Editing a nanobody against a Sphingomonas NIPSNAP family protein

Target sequence: MAKITITDIIDAAPGRAAEVHKAYMDDYAPTARARGMELEQALISPPIYLTGQSNRLTFVWSVPDTAGFWKARLGGAGMPAVRGFWAKIAPLVVWRDRRAHEEAAAHV

Starting nanobody: QVQLQESGGGLVQAGGSLRLSCAASGSTSSIDYMGWYRQAPGKEREQVAGIVLGVLTIYADSVKGRFTISRDNDTVYLQMNSLKPEDTAVYYCAAFEINLRNLTPEKEYWGQGTQVTVSS

Modelled complex:
């Protein structure tokens, strides 16, 4: 079973990327770790926090296998804290997306 | 619309067994996940076991080796063996329609819950 990579891509409201990063790391990340996810990278683009424009944040997580992915994904169902986090930061976020990836060669 | 009906809860002594059932009815062809969550007093609801896309079984670490999830048509069963007082909770059946492009639950259906009490 190949490792699964999970990416959270967040376009922050203009000038608000540092706030988004802090809230994500303080409030979301501990819940993700508790569900078996490991944070590999936290990235910002462009490579400077902009004061009047949007930055894109990319959080790269991993889980050991497909079962781990679904366990982490579905472990938040019915948990108000997880749903509450995304609702709380919604005013700071222009757009976001989450994707899951497996090594393409694992299925050749 | 999907309706879920749980059964099989009750009182049992530690080390005992129970089997929970959850029958789904209605528009069940769109369900991508069926499983069990539980909530003990003063705790958040937590995942117990589930069947994803009809093929992948998942289990909480605390129940691995003791609980077995299975499915027969639109009914899902949770066989709970070697029960511990820590397993005492209201057990909820859940069914989800999952958006397969972004892999998120789009529609959630929940049962009313069945009490499981494990006496020490």
């Amino acid at each position: 079973m190949a490792k699964i990579t999970i990416t959270d891509i967040i376009d922050a409201a203009p000038g608000r990327a540092a706030e988004v990063h802090k809230a994500y790391m303080d409030d979301y990340a501990p819940t993700a770790r508790a569900r078996g996810m490991e944070l590999e990278q936290a990235l910002i683009s462009p490579p400077i926090y902009l004061t009047g424009q949007s930055n894109r944040l990319t959080f790269v997580w991993s889980v050991p296998d497909t079962a781990g992915f679904w366990k982490a994904r579905l472990g938040g169902a019915g948990m108000p804290a997880v749903r509450g986090f995304w609702a709380k930061i919604a005013p700071l976020v222009v757009w976001r997306d989450r994707r899951a990836h497996e090594e393409a060669a694992a299925h050749v | 619309q999907v309706q879920l009906q749980e059964s099989g809860g009750g009182l049992v002594q530690a080390g005992g067994s129970l089997r929970l059932s959850c029958a789904a009815s209605g528009s069940t062809s769109s369900i991508d996940y069926m499983g069990w969550y539980r909530q003990a007093p003063g705790k958040e609801r937590e995942q117990v076991a589930g069947i994803v896309l009809g093929v992948l079984t998942i289990y909480a670490d605390s129940v691995k080796g003791r609980f077995t999830i299975s499915r027969d048509n639109d009914t899902v069963y949770l066989q709970m063996n070697s029960l511990k007082p820590e397993d005492t909770a209201v057990y909820y059946c859940a069914a989800f329609e999952i958006n397969l492009r972004n892999l998120t639950p789009e529609k959630e259906y929940w049962g009313q819950g069945t009490q499981v009490t494990v006496s020490s």

The site on this NIPSNAP family protein centred on a helical stretch, where target F69, W70 and L74 offered nonpolar surface beside the positively charged K71 and R73. Nearby lay target A77 in a loop, R83 in a helix, and a strand from R96 to A100. The starting nanobody covered the helical stretch and loop with its three binding loops (CDRs) and several framework residues.

Both chains are numbered sequentially, without an antibody scheme, and residues belong to the nanobody unless marked as the target's. All structures and binding effects here are computed estimates that experiments would have to confirm. Each design was compared with its parent, the best design up to that point.

Design 1. I58Y+T104Y+P105M left the modelled interaction about the same. In CDR2, Y58 lay against target W70, K71 and L74, whereas isoleucine had met A67 and K71. In CDR3, Y104 hydrogen-bonded to the backbone of target R96 and D97, and M105 reached target R73, but L103 left target W70. The new contacts brought no net gain, and the edits were dropped.

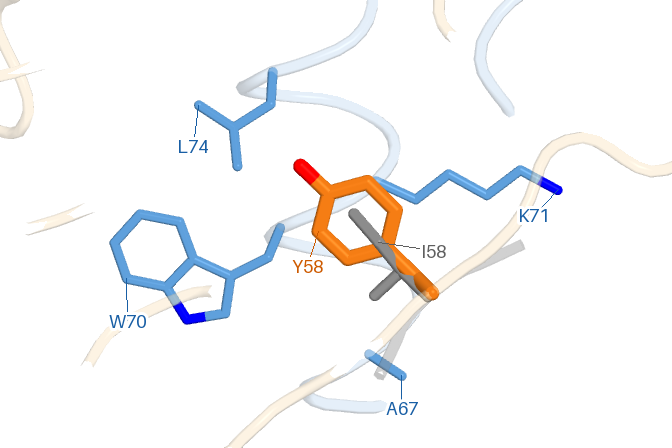
I58Y is shown with the old side chain gray, the new one orange, and target A67, W70, K71 and L74 blue. Dashes in these pictures mark polar contacts in a single prediction; the discussion ignores those that don't recur across predictions.

Design 2. F96L made no appreciable difference to the modelled interaction and was not kept. The CDR3 phenylalanine had rested on target L74 and A77. The variant could not be placed reliably, so it was unclear whether leucine did the same job.

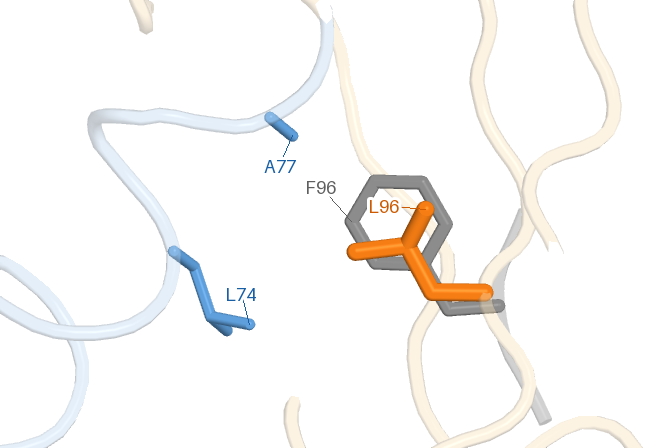
F96L is shown with target L74 and A77.

Design 3. With V52Y+N102Y, the modelled interaction got weaker. V52 in CDR2 had touched target W70, and the backbone of N102 in CDR3 had hydrogen-bonded to target R73. Either tyrosine may have been too bulky, but there was no dependable structure to show it.

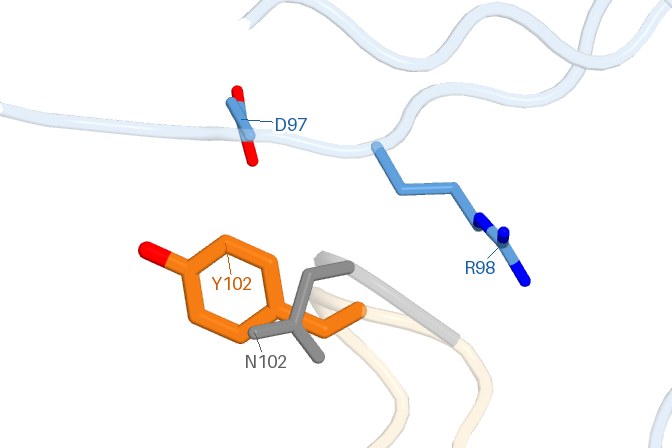
N102Y is shown with target D97 and R98.

Design 4. E106M strengthened the modelled interaction, and this design became the parent. The CDR3 glutamate had lacked a steady partner, whereas methionine lay against target R73, whose long side chain can offer nonpolar contact despite its charge. The R101 backbone gained a hydrogen bond to target R99, N102 gained one to target D97, and framework Q47 met target L74. Although I58 left target A67 and L103 left target W70, the edit seemed to help seat CDR3 along the strand.

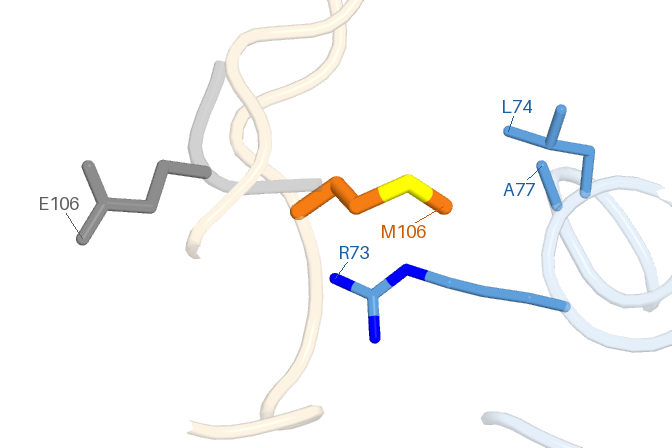
E106M is shown with target R73, L74 and A77.

Design 5. F96M+L103Y gave a weaker modelled interaction. In the parent, F96 covered target L74 and A77, while L103 in CDR3 nestled among target F69, R73, R98, R99 and A100, pairing its backbone with that of target R98. Tyrosine may have fitted this enclosed spot poorly, but the pose was uncertain and the two edits were not separated.

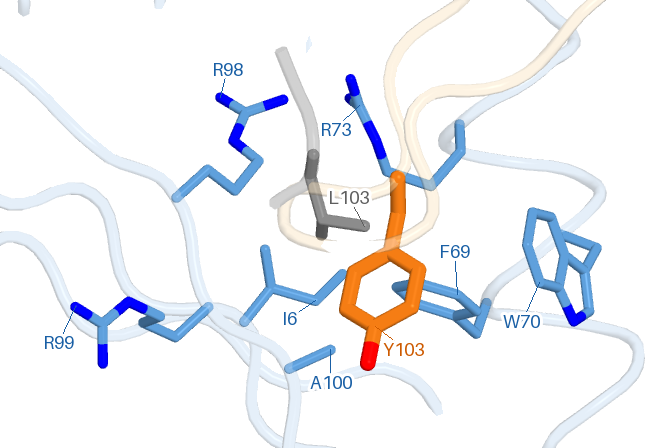
L103Y is shown with target I6, F69, W70, R73 and R98 to A100.

Design 6. After Y33L+T104A, the modelled interaction got stronger, and both edits were carried forward. In CDR1, tyrosine had touched only target L74, while leucine reached W70 as well. T104 had merely grazed target R73, whereas alanine sat against target R96. Either smaller, nonpolar side chain could have allowed a closer fit.

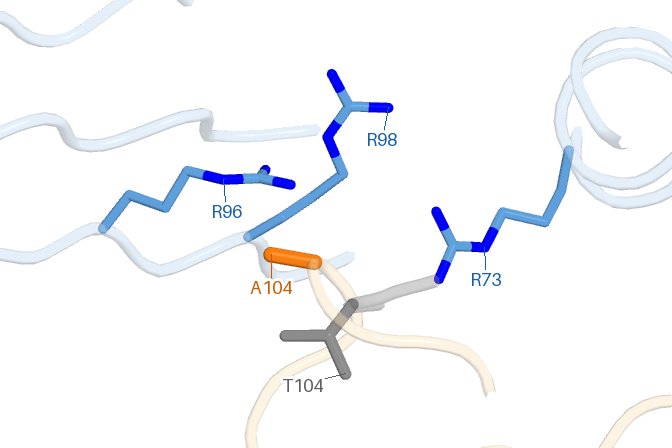
T104A is shown with target R73, R96 and R98.

Design 7. N102S weakened the modelled interaction. Asparagine had hydrogen-bonded to the backbone of target R96 and R98, besides bonding to and resting on target D97. Serine kept only the bond to target D97. An amide can donate and accept hydrogen bonds through separate atoms, and the shorter hydroxyl apparently could not bridge the same partners.

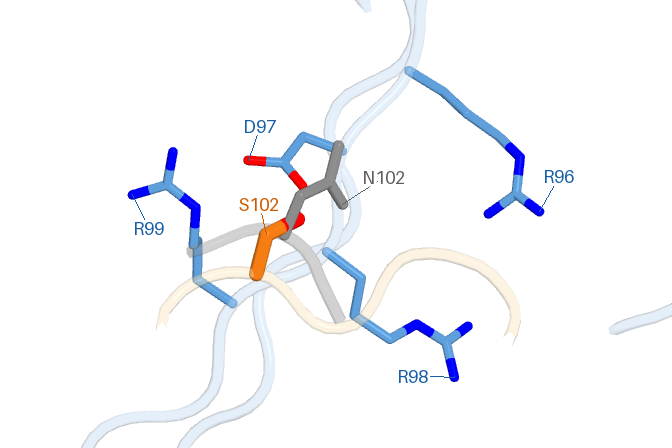
N102S is shown with target R96 to R99.

Design 8. N102G also made the modelled interaction weaker. With no side chain, glycine lost asparagine's bonds to the strand and only brushed target R73. The backbone pairing of L103 with target R98 disappeared too, suggesting that N102 helped hold its neighbour in place.

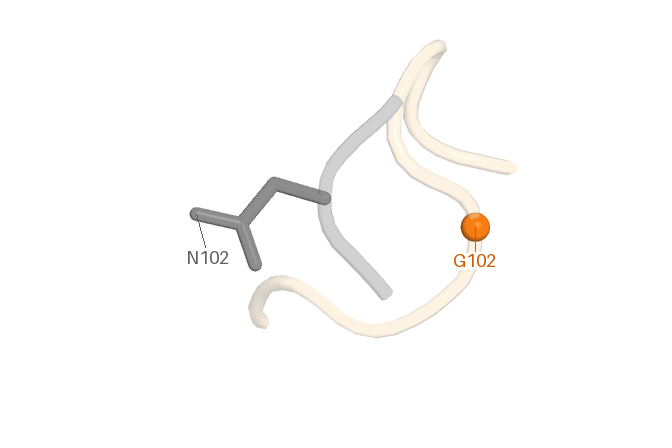
N102G is shown with the old binder laid onto the new pose and no target residue close enough to draw.

Design 9. L53N+I58F produced a stronger modelled interaction and became the parent. Position 53 in CDR2 had no steady contact before or after. F58 met target W70, K71 and L74, as isoleucine had in the parent, but its broad ring may have covered them better. Q47 gained a hydrogen bond to the backbone of target K71, and M106 reached target L74. Meanwhile L33 and Q47 left target L74, and L56 left target W70. A contribution from L53N could not be excluded.

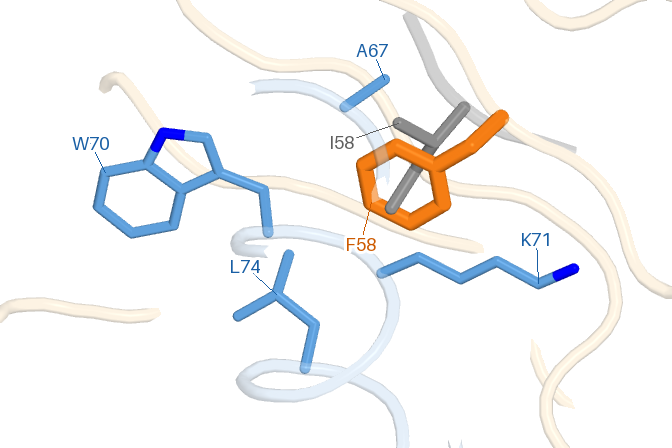
I58F is shown with target A67, W70, K71 and L74.

Design 10. With P105W+E108D, both in CDR3, the modelled interaction weakened. Proline had grazed target R73, whereas tryptophan lay on R73 and A77, and D108 preserved glutamate's salt bridge to target R83. L56 and L103 gained contacts with target W70 and F69, respectively. However, N102 lost its bonds to the strand backbone and its packing against target D97, which may have outweighed those gains.

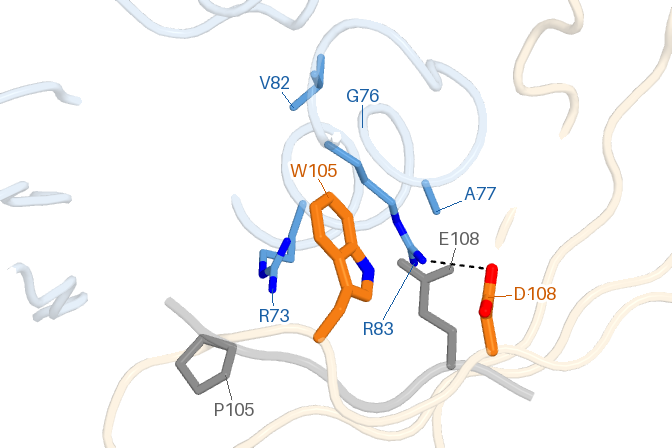
P105W+E108D is shown with target R73, G76, A77, V82 and R83.

Design 11. N99D+P105W+E108D left the modelled interaction essentially unchanged, so the parent stayed. Position 99 in CDR3 had no steady partner in either form, W105 only brushed target R73 and R96, and D108 kept the salt bridge. This time N102 held its contacts. N99D thus appeared to offset the penalty seen in design 10, perhaps through the shape of the loop.

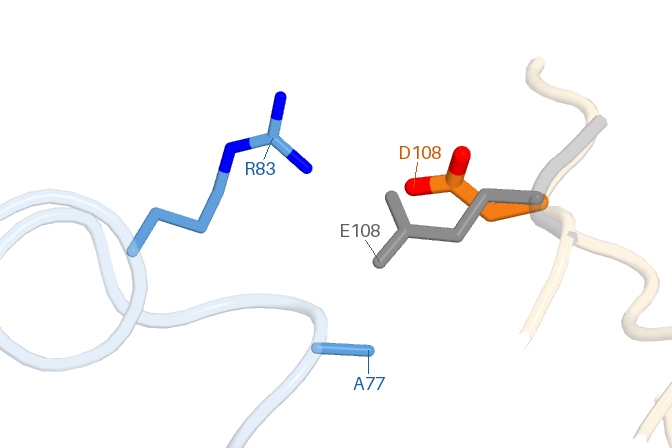
E108D is shown with target A77 and R83.

Design 12. F58I+A104E made the modelled interaction much weaker. I58 traded target W70 for A67. E104 formed salt bridges with target R73 and R98, replacing alanine's backbone bond to target R73 and contact with target R96. Hydrogen bonds from R101 to target R99 and from N102 to target R96 were lost. Pairing charges apparently could not make up for a missing ring, a disturbed loop, or both.

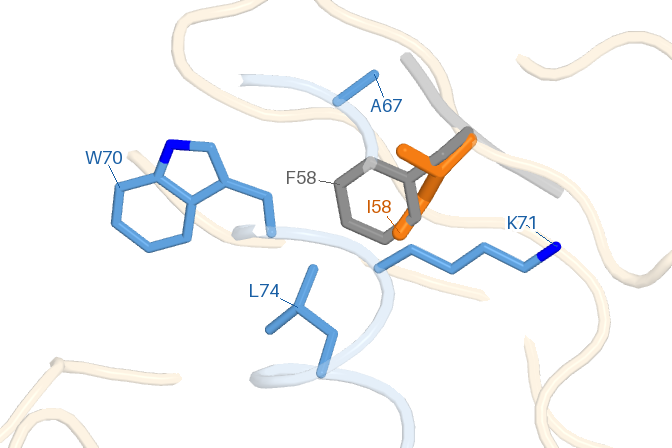
F58I is shown with target A67, W70, K71 and L74.

Design 13. D32K+G54N+E108D led to a weaker modelled interaction. Positions 32 in CDR1 and 54 in CDR2 had no steady contacts before or after, but the shorter D108 lost the salt bridge to target R83. N102 again lost its bonds to the strand backbone, and framework K64 approached the like-charged target K71. Any of these shifts might have contributed.

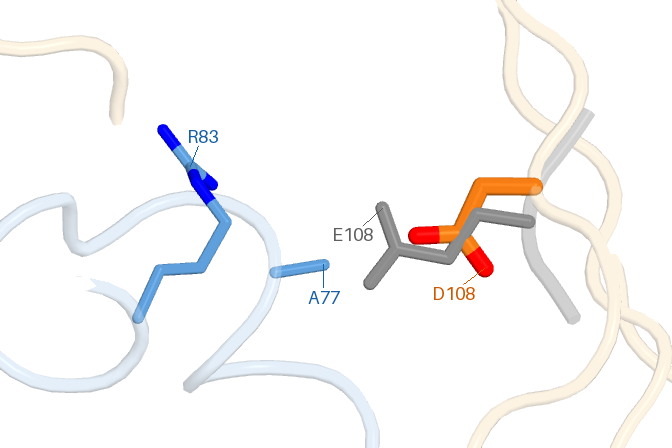
E108D is shown beside target A77 and R83.

Design 14. With F58Y+L103Y+A104Y, the modelled interaction got far weaker. Y58 lost target L74. Y103 touched target F69 and A100 but gave up leucine's packing on target R98 and R99 and its backbone pairing. Although Y104 added a hydrogen bond to target R96, R101 and N102 each lost one to the strand. The larger CDR3 side chains may have pushed the loop out of register.

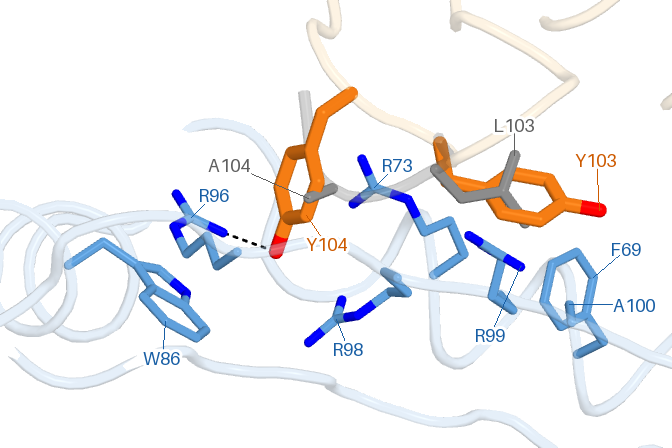
L103Y+A104Y is shown with target F69, R73, W86, R96 and R98 to A100.

Design 15. F58L+P105G sharply weakened the modelled interaction. L58 kept target W70 but exchanged target K71 and L74 for A67, and G105 lost proline's light touch on target R73. Hydrogen bonds from Q47 to target K71 and from A104 to target R73 also went. Poorer coverage of the helix and a more flexible CDR3 were both plausible causes.

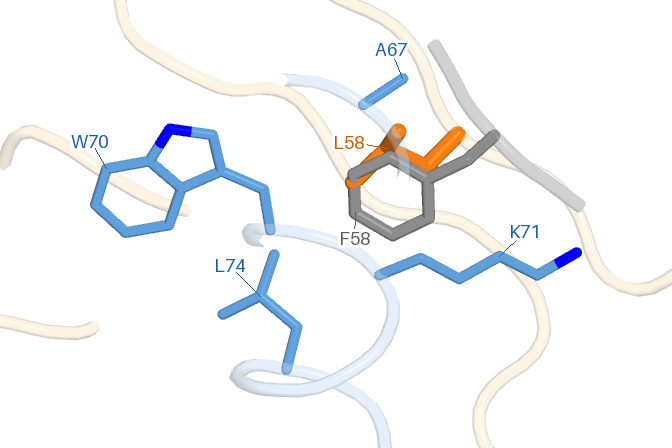
F58L is shown with target A67, W70, K71 and L74.

Design 16. L33F+F58I left the modelled interaction much weaker. Position 33 moved from target W70 to L74, and I58 kept target K71 and L74 but also lost W70. Q47 and R101 each lost a hydrogen bond. Even with L56 regaining target W70, a ring at 33 did not appear to substitute for one at 58.

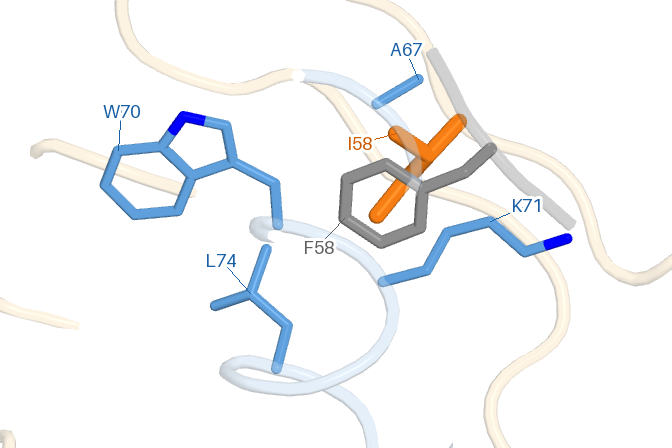
F58I is shown beside target A67, W70, K71 and L74.

Design 17. D32K+V55I+P105W made the modelled interaction stronger, and all three edits were kept. Neither position 32 nor position 55 in CDR2 had a steady contact before or after. W105 only brushed target R73, as proline had, and target R96. L33 regained target L74 and L103 regained target F69, while A104 lost its backbone bond to target R73 and K64 neared target K71. These mixed changes did not clearly explain the gain.

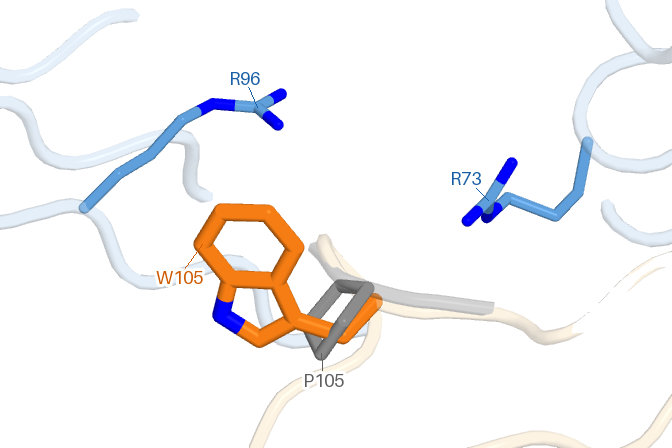
P105W is shown with target R73 and R96.

Design 17 was the best overall, with a modelled interaction far stronger than at the start and a confidently predicted interface. It carried D32K+Y33L+L53N+V55I+I58F+T104A+P105W+E106M.

Final nanobody: QVQLQESGGGLVQAGGSLRLSCAASGSTSSIKLMGWYRQAPGKEREQVAGIVNGILTFYADSVKGRFTISRDNDTVYLQMNSLKPEDTAVYYCAAFEINLRNLAWMKEYWGQGTQVTVSS

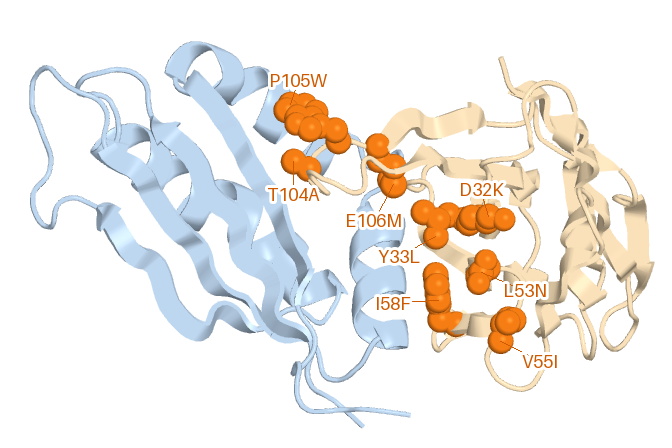
The final complex is shown with the target pale blue, the nanobody pale orange, and side chains that differ from the start as orange spheres.

The predictions favor a binder that covers the target's helix with nonpolar side chains and holds its strand with hydrogen bonds. On the helix, L33 and F58 met target W70 and L74, supported by V52, F96 and I98, while Y37 and Q47 bonded to the target backbone. Beside target R73, methionine at 106 did better than glutamate. Along the strand, the predictions favor the amide of N102, leucine at 103 and, less certainly, alanine at 104, with the R101 and L103 backbones supplying further bonds.

They argue against shrinking N102, placing tyrosine at 103, or adding contacts at the expense of the strand's hydrogen bonds. Every design that replaced F58 was predicted to bind far more weakly, and none with E108D improved, although those edits always came with others.